Substitutions in a minibinder against a Bacillus group-specific protein

The target was a group-specific protein from Bacillus.

Target sequence, possibly one domain of the protein: MNLDIKNEKVFADKVLEQLELKIDLVATKLIKRKRSGETSFLENKKEFEVVEGMSRDIMNVLHSISPEKTMYVYDMIQRASQLFEEIEAGIWEDK

Starting binder sequence: MTIVELIRKAYSYIIKIMVEAQKPNPDLEKADELEREVKEVLKEVAAMKDVDDDLKRIQVSLISRSLEFNMEILREAVRRSRQ

Predicted complex (target, then binder):
Amino acid sequence: MNLDIKNEKVFADKVLEQLELKIDLVATKLIKRKRSGETSFLENKKEFEVVEGMSRDIMNVLHSISPEKTMYVYDMIQRASQLFEEIEAGIWEDK
Amino acid sequence: MTIVELIRKAYSYIIKIMVEAQKPNPDLEKADELEREVKEVLKEVAAMKDVDDDLKRIQVSLISRSLEFNMEILREAVRRSRQ
């Protein structure tokens, strides 16, 4: 395996990790805002847009490096979007 | 293992489920084994004591949603391949 291929795989893993960390940070913020009774629609929308833009940028970069990881980014953002909506609606974890 | 290592392990199994679902002849027994592996990782994440509870709940939720969605895709692909 040449160095460029190995570096591309290390890079792909690092950008996935950064997206995962960003999703965690945003979800945590949304949970804390919801628990405080705060209605923060515009701030939540801005956080959604950042995560969506980041995922799109990552997919564009990964498309030629790892189709499988690109599929995973697409799945991840869909699941994160569902989670964010449920947190905002107050129905995520009642139990 | 650290929570990051557990998350990465769970995702590695989910990626294998996604790849299997795209095969002309998806192997449901292989997918069921992968699903069990993901569920075992979820149990480990939930049991971690030195990790923030919200982080654990977030990760369990994200991994569970991805697993559930991709297993349904795979099961549908298996049903189609049998017809």

All structures and binding outcomes described here were computed, not measured.

The first variant, M18L in helix 1 of the binder, scored far below the starting design. Methionine had rested against target residues M71 and Y72, and with leucine the complex could not be modelled reliably. A shorter, branched side chain may have lacked the reach that this contact needed.

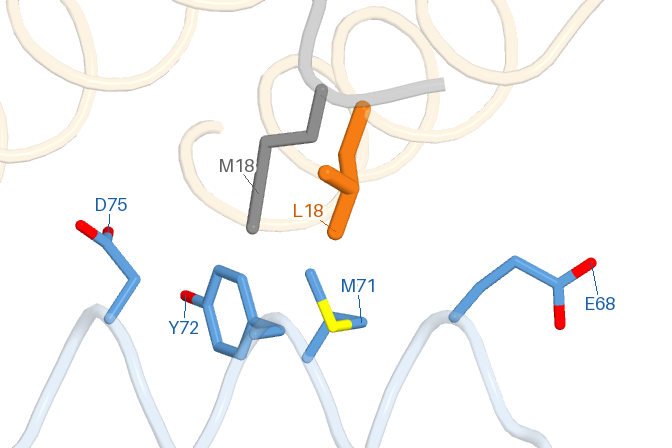
M18L near target residues E68, M71, Y72 and D75, with the old side chain in gray, the new one in orange and the target's residues in blue. Each close-up shows one of several predicted models, with close polar atoms joined by dashes; the description keeps to bonds found in a majority of the models.

R65F, in binder helix 3, also fell far below the start. Arginine had lain against the target's R79 and L83 and formed a salt bridge with its E86. The variant had no dependable placement, perhaps because phenylalanine could supply nonpolar surface but no charge.

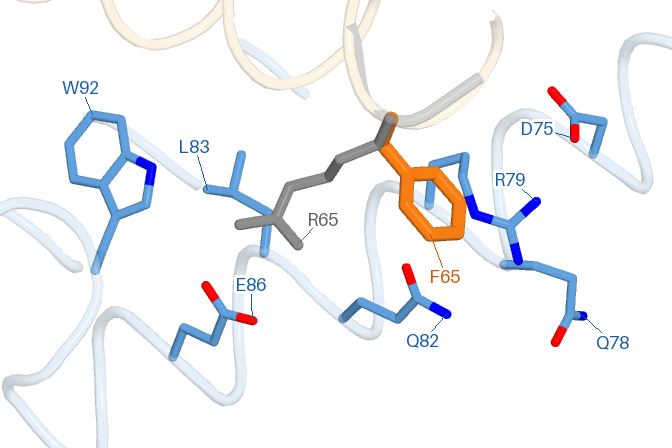
R65F, laid onto the earlier design's pose, near target residues R79, L83 and E86.

The substitution L34F, in binder helix 2, scored about level with the start and was not kept. Neither side chain made lasting contact with the target, which probably explained the indifference.

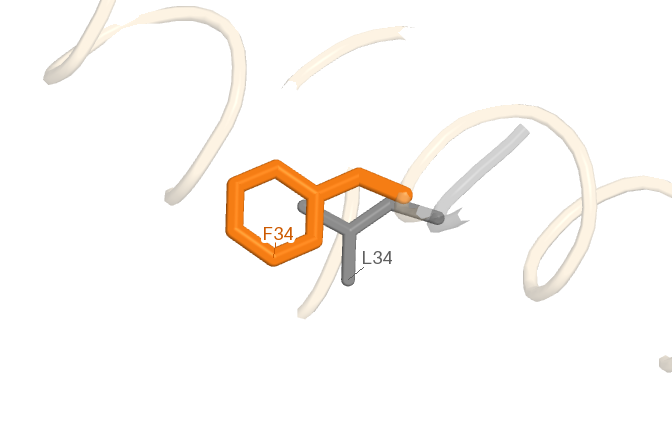
L34F, with no target residue close enough to be drawn.

With L62F in helix 3, the binder scored far below the starting design. Leucine had fitted against target residues R79, A80 and L83, whereas the variant's binding mode was uncertain. The space against this target helix may have been too tight for a rigid ring.

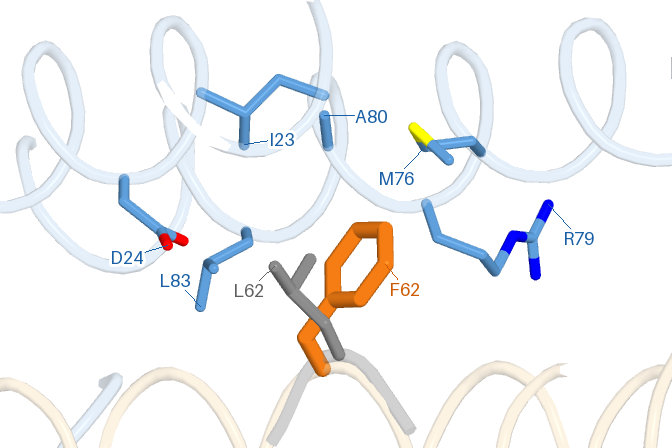
L62F near target residues M76, R79, A80 and L83.

I58Y, one turn earlier in the same helix, came out far below the start. Isoleucine had covered the target's A27 and I31, and tyrosine gave no reliable complex. One possible cause was the cost of burying a hydroxyl group in nonpolar surroundings without a hydrogen-bond partner.

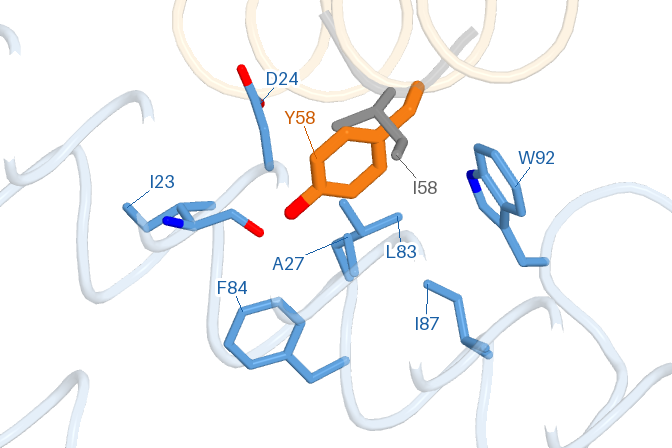
I58Y, superimposed on the earlier design's pose, near target residues I23, A27, L83, F84 and I87.

I58F scored far above the start and became the best design so far. Where isoleucine had met target residues A27 and I31, phenylalanine reached I23, A27, L83, F84 and I87, spanning a hydrophobic pocket between two helices. Nearby, binder D54 gained contact with target I31 and binder S61 with target L83, while binder R65 lost its contact with target R79. Better filling of the pocket was the likely benefit, and the contrast with tyrosine suggested that the site accepted a ring but not an added hydroxyl.

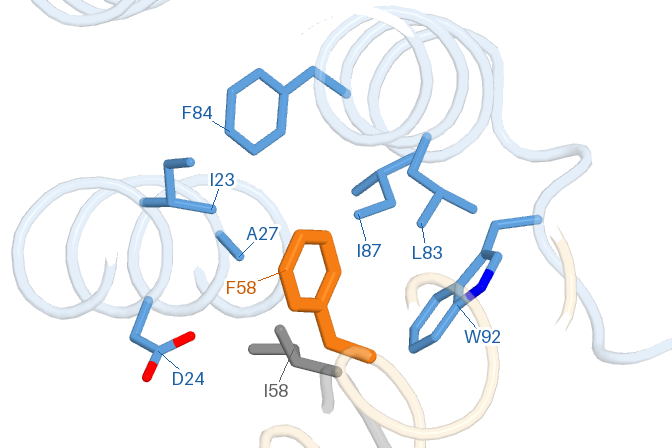
I58F near target residues I23, A27, L83, F84 and I87.

Made on the design carrying F58, S66V in helix 3 scored far below it. Serine had formed a hydrogen bond with the target's D75, and the valine variant could not be placed with confidence. Losing the hydroxyl and setting a branched hydrocarbon beside a carboxylate may both have contributed.

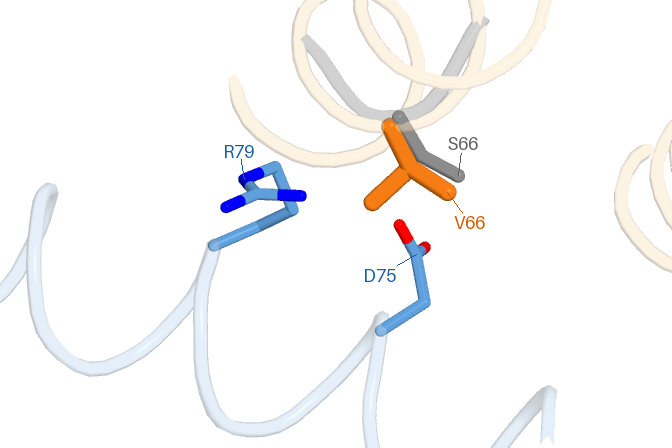
S66V, laid onto the earlier design's pose, beside target residues D75 and R79.

S61N, also in helix 3, scored below the best design so far. Serine had touched target L83 and hydrogen-bonded to target W92. Asparagine kept only the L83 contact, although binder R57 gained one with target E93. The larger polar group may have fitted poorly beside the tryptophan.

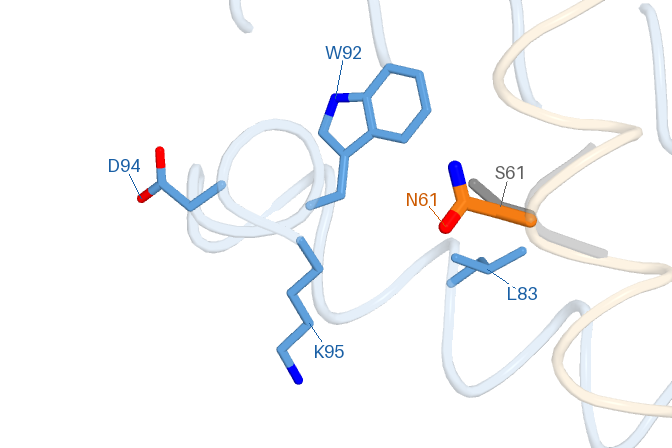
S61N near target residues L83, W92 and D94.

The R65S variant landed far below the best design so far. Arginine had still been touching the target's L83 and pairing with its E86, and serine left the complex poorly defined. It was presumably too short for the first role and lacked the charge for the second.

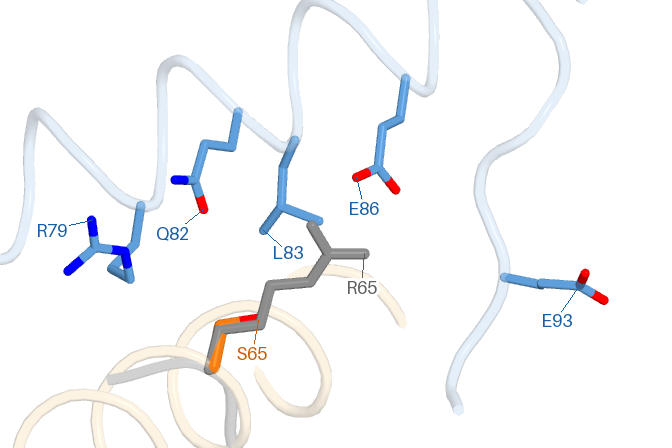
R65S, overlaid on the earlier design's pose, near target residues R79, L83 and E86.

Near the beginning of helix 3, D54H scored far below the best design so far. Aspartate had leaned on target I31 and made a salt bridge with target R35. No trustworthy arrangement emerged with histidine, a bulkier and mostly neutral residue that probably could not replace the charge pair.

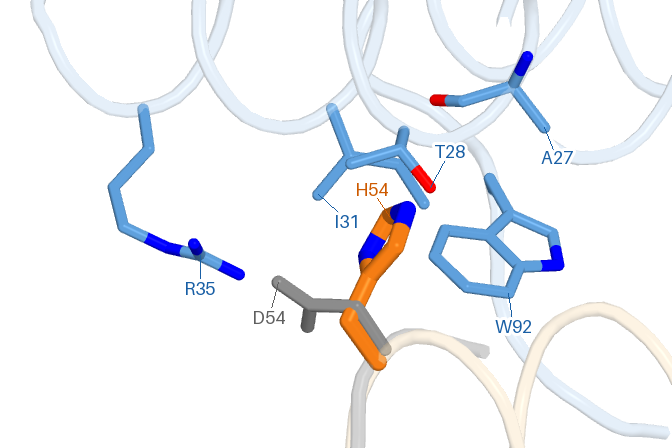
D54H, laid onto the earlier design's pose, near target residues I31 and R35.

Farther along that helix, N70K also scored far below the best design so far. Asparagine had hydrogen-bonded to the target's D75, and the variant's position on the target was unresolved. Although lysine was opposite in charge to that aspartate, the site appeared to favor a short side chain with the appropriate geometry.

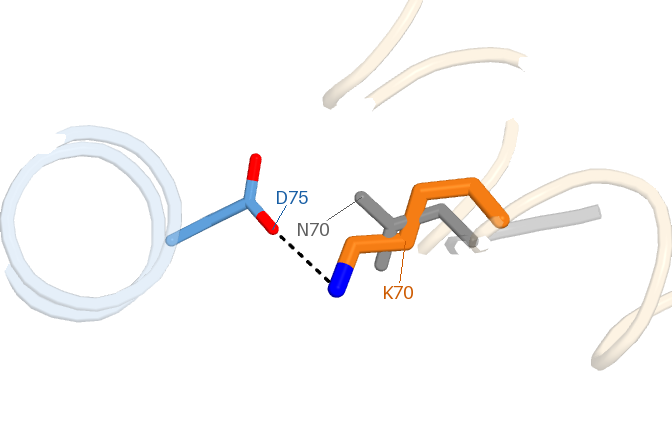
N70K beside target residue D75.

R8P, in helix 1, dropped the binder far below the best design so far. Arginine had only grazed target E17, so that contact hardly explained why no reliable complex remained. More plausibly, proline disturbed the binder's helix, since it lacks the backbone NH needed for helical hydrogen bonding.

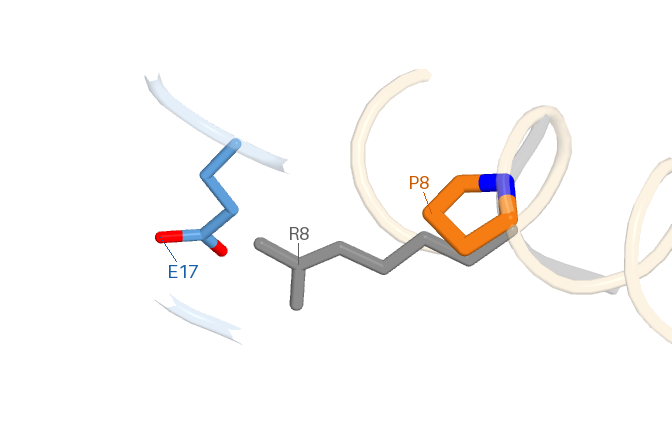
R8P, superimposed on the earlier design's pose, near target residue E17.

At the far end of helix 1, Q22S scored far below the best design so far. Glutamine had just brushed the target's M71, and serine made no persistent contact. The contacts did not explain so large an effect.

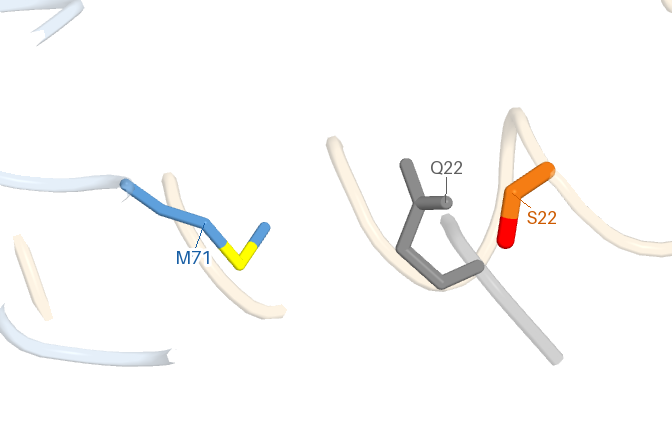
Q22S near target residue M71.

V4I, early in helix 1, scored above the best design so far and was carried forward with F58. Valine had made no consistent contact, but isoleucine, longer by one carbon, reached target residues E20 and L21. Binder Y11 also gained packing against the target's D75 and M76 and a hydrogen bond to that aspartate. The extra reach may have helped seat helix 1 more closely.

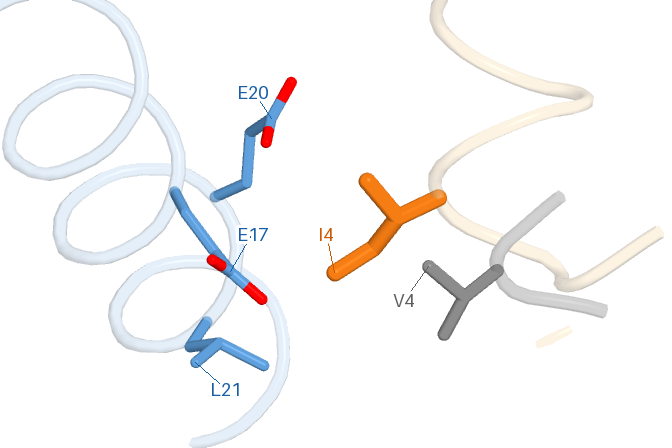
V4I near target residues E17, E20 and L21.

On this background, R65I scored far below the best design so far. Arginine had contacted target L83 and E86, and with isoleucine the binding mode was again uncertain. Aromatic, small polar and aliphatic replacements had now fared alike, pointing to the salt bridge with target E86 as the feature that none could supply.

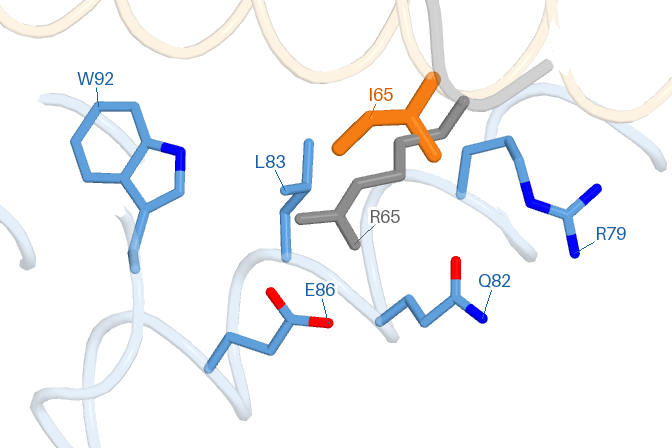
R65I, laid onto the earlier design's pose, near target residues R79, L83 and E86.

The helix 1 substitution I7R scored above the best design so far and was kept alongside I4 and F58. Isoleucine had only skimmed target Y72. Arginine formed a salt bridge with the target's D24, hydrogen-bonded to its Y72 and the backbone of its E20, and lay against its M76. In exchange, binder Q59 lost its hydrogen bond to target D24, and binder R8 and L62 lost contact with target L16 and M76, respectively. A long chain with a charged tip seemed to suit this partly acidic, partly nonpolar surface, though the new bonds were not necessarily the cause of the gain.

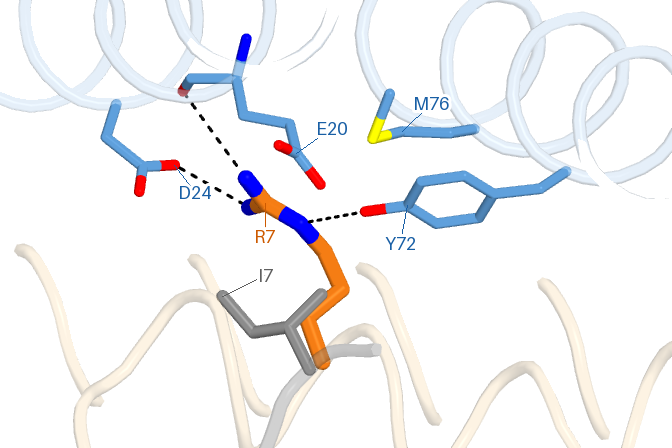
I7R among target residues E20, D24, Y72 and M76.

I15E, in the middle of helix 1, scored about the same as the best design so far and was not adopted. Isoleucine had packed against target E68, M71 and Y72, whereas glutamate brought a like charge close to E68. Binder R7 gained packing on target Y72, but the contacts did not make clear why this apparently unfavorable exchange was tolerated.

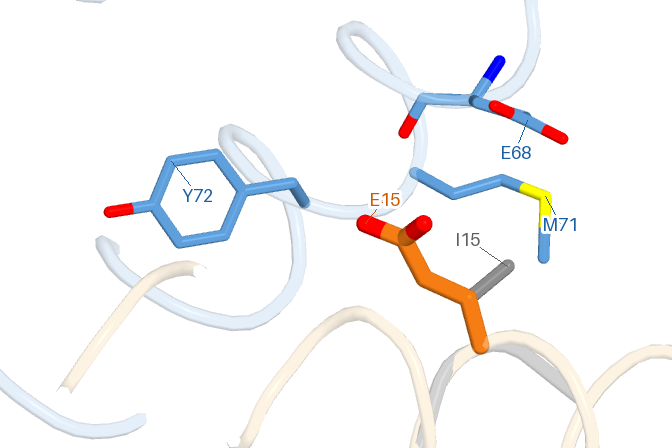
I15E near target residues E68, M71 and Y72.

R7V scored on a par with the best design so far, and arginine was retained. Valine gave up the arginine's interactions and made only glancing contact with target Y72. However, binder Q59 regained its hydrogen bond to target D24, binder L62 returned to target M76, and binder R57 switched its salt bridge from target D94 to E93. These shifts may have compensated, so the arginine's network appeared dispensable. The contacts did not explain why valine matched arginine when isoleucine had not.

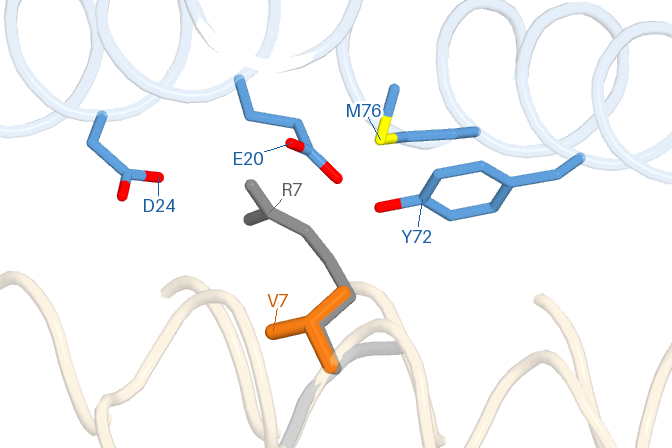
R7V among target residues E20, D24, Y72 and M76.

S61A left the score essentially unchanged from the best design so far and was not carried forward. Alanine preserved serine's packing against target L83 and W92 without the hydrogen bond to W92. Elsewhere, binder R7 gained packing on target Y72, binder R57 traded target D94 for E93, and binder F58 lost contact with target I87. Taken with S61N, this suggested that small size mattered more here than hydrogen bonding.

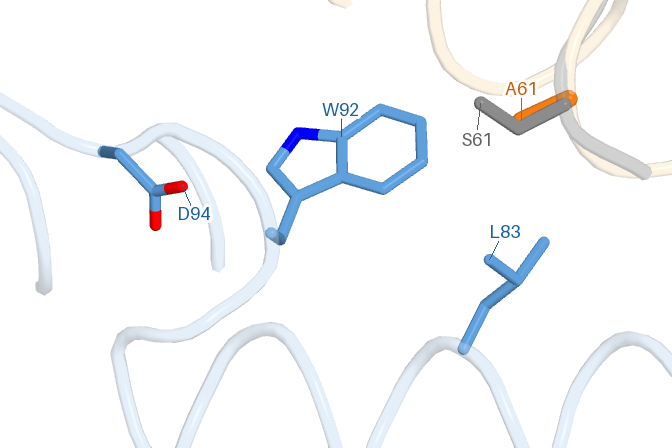
S61A near target residues L83, W92 and D94.

The best design overall carried V4I, I7R and I58F. It scored far above the start, and its interface was predicted with confidence.

Final binder sequence: MTIIELRRKAYSYIIKIMVEAQKPNPDLEKADELEREVKEVLKEVAAMKDVDDDLKRFQVSLISRSLEFNMEILREAVRRSRQ

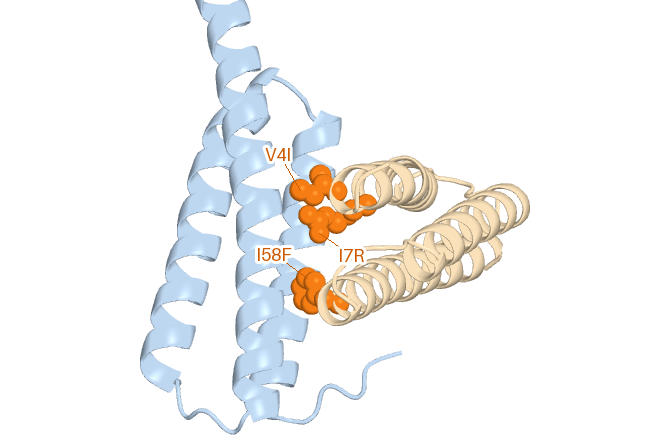
The whole final complex, with the target in pale blue, the binder in pale orange and the side chains that differ from the start as orange spheres.

The predictions favored a binder whose helix 3 placed phenylalanine at position 58 in the pocket lined by target I23, A27, A80, L83, F84 and I87, with leucine at 62 and a small residue, serine or alanine, at 61. Around this core they favored closely matched polar groups: binder D54 for target K32 and R35, binder R65 for target E86, and binder S66 and N70 for target D75.

On binder helix 1, they preferred isoleucine at 4 against target E20 and L21, methionine at 18 against target M71 and, for unclear reasons, glutamine at 22. Binder Y11 lay across target Y72, D75 and M76 but was never varied. Position 7 accepted arginine or valine, and positions 15 and 34 tolerated the substitutions tried. The predictions disfavored tyrosine at 58, phenylalanine at 62, asparagine at 61, leucine at 18, serine at 22, proline at 8, and every tested replacement of the polar residues at 54, 65, 66 and 70.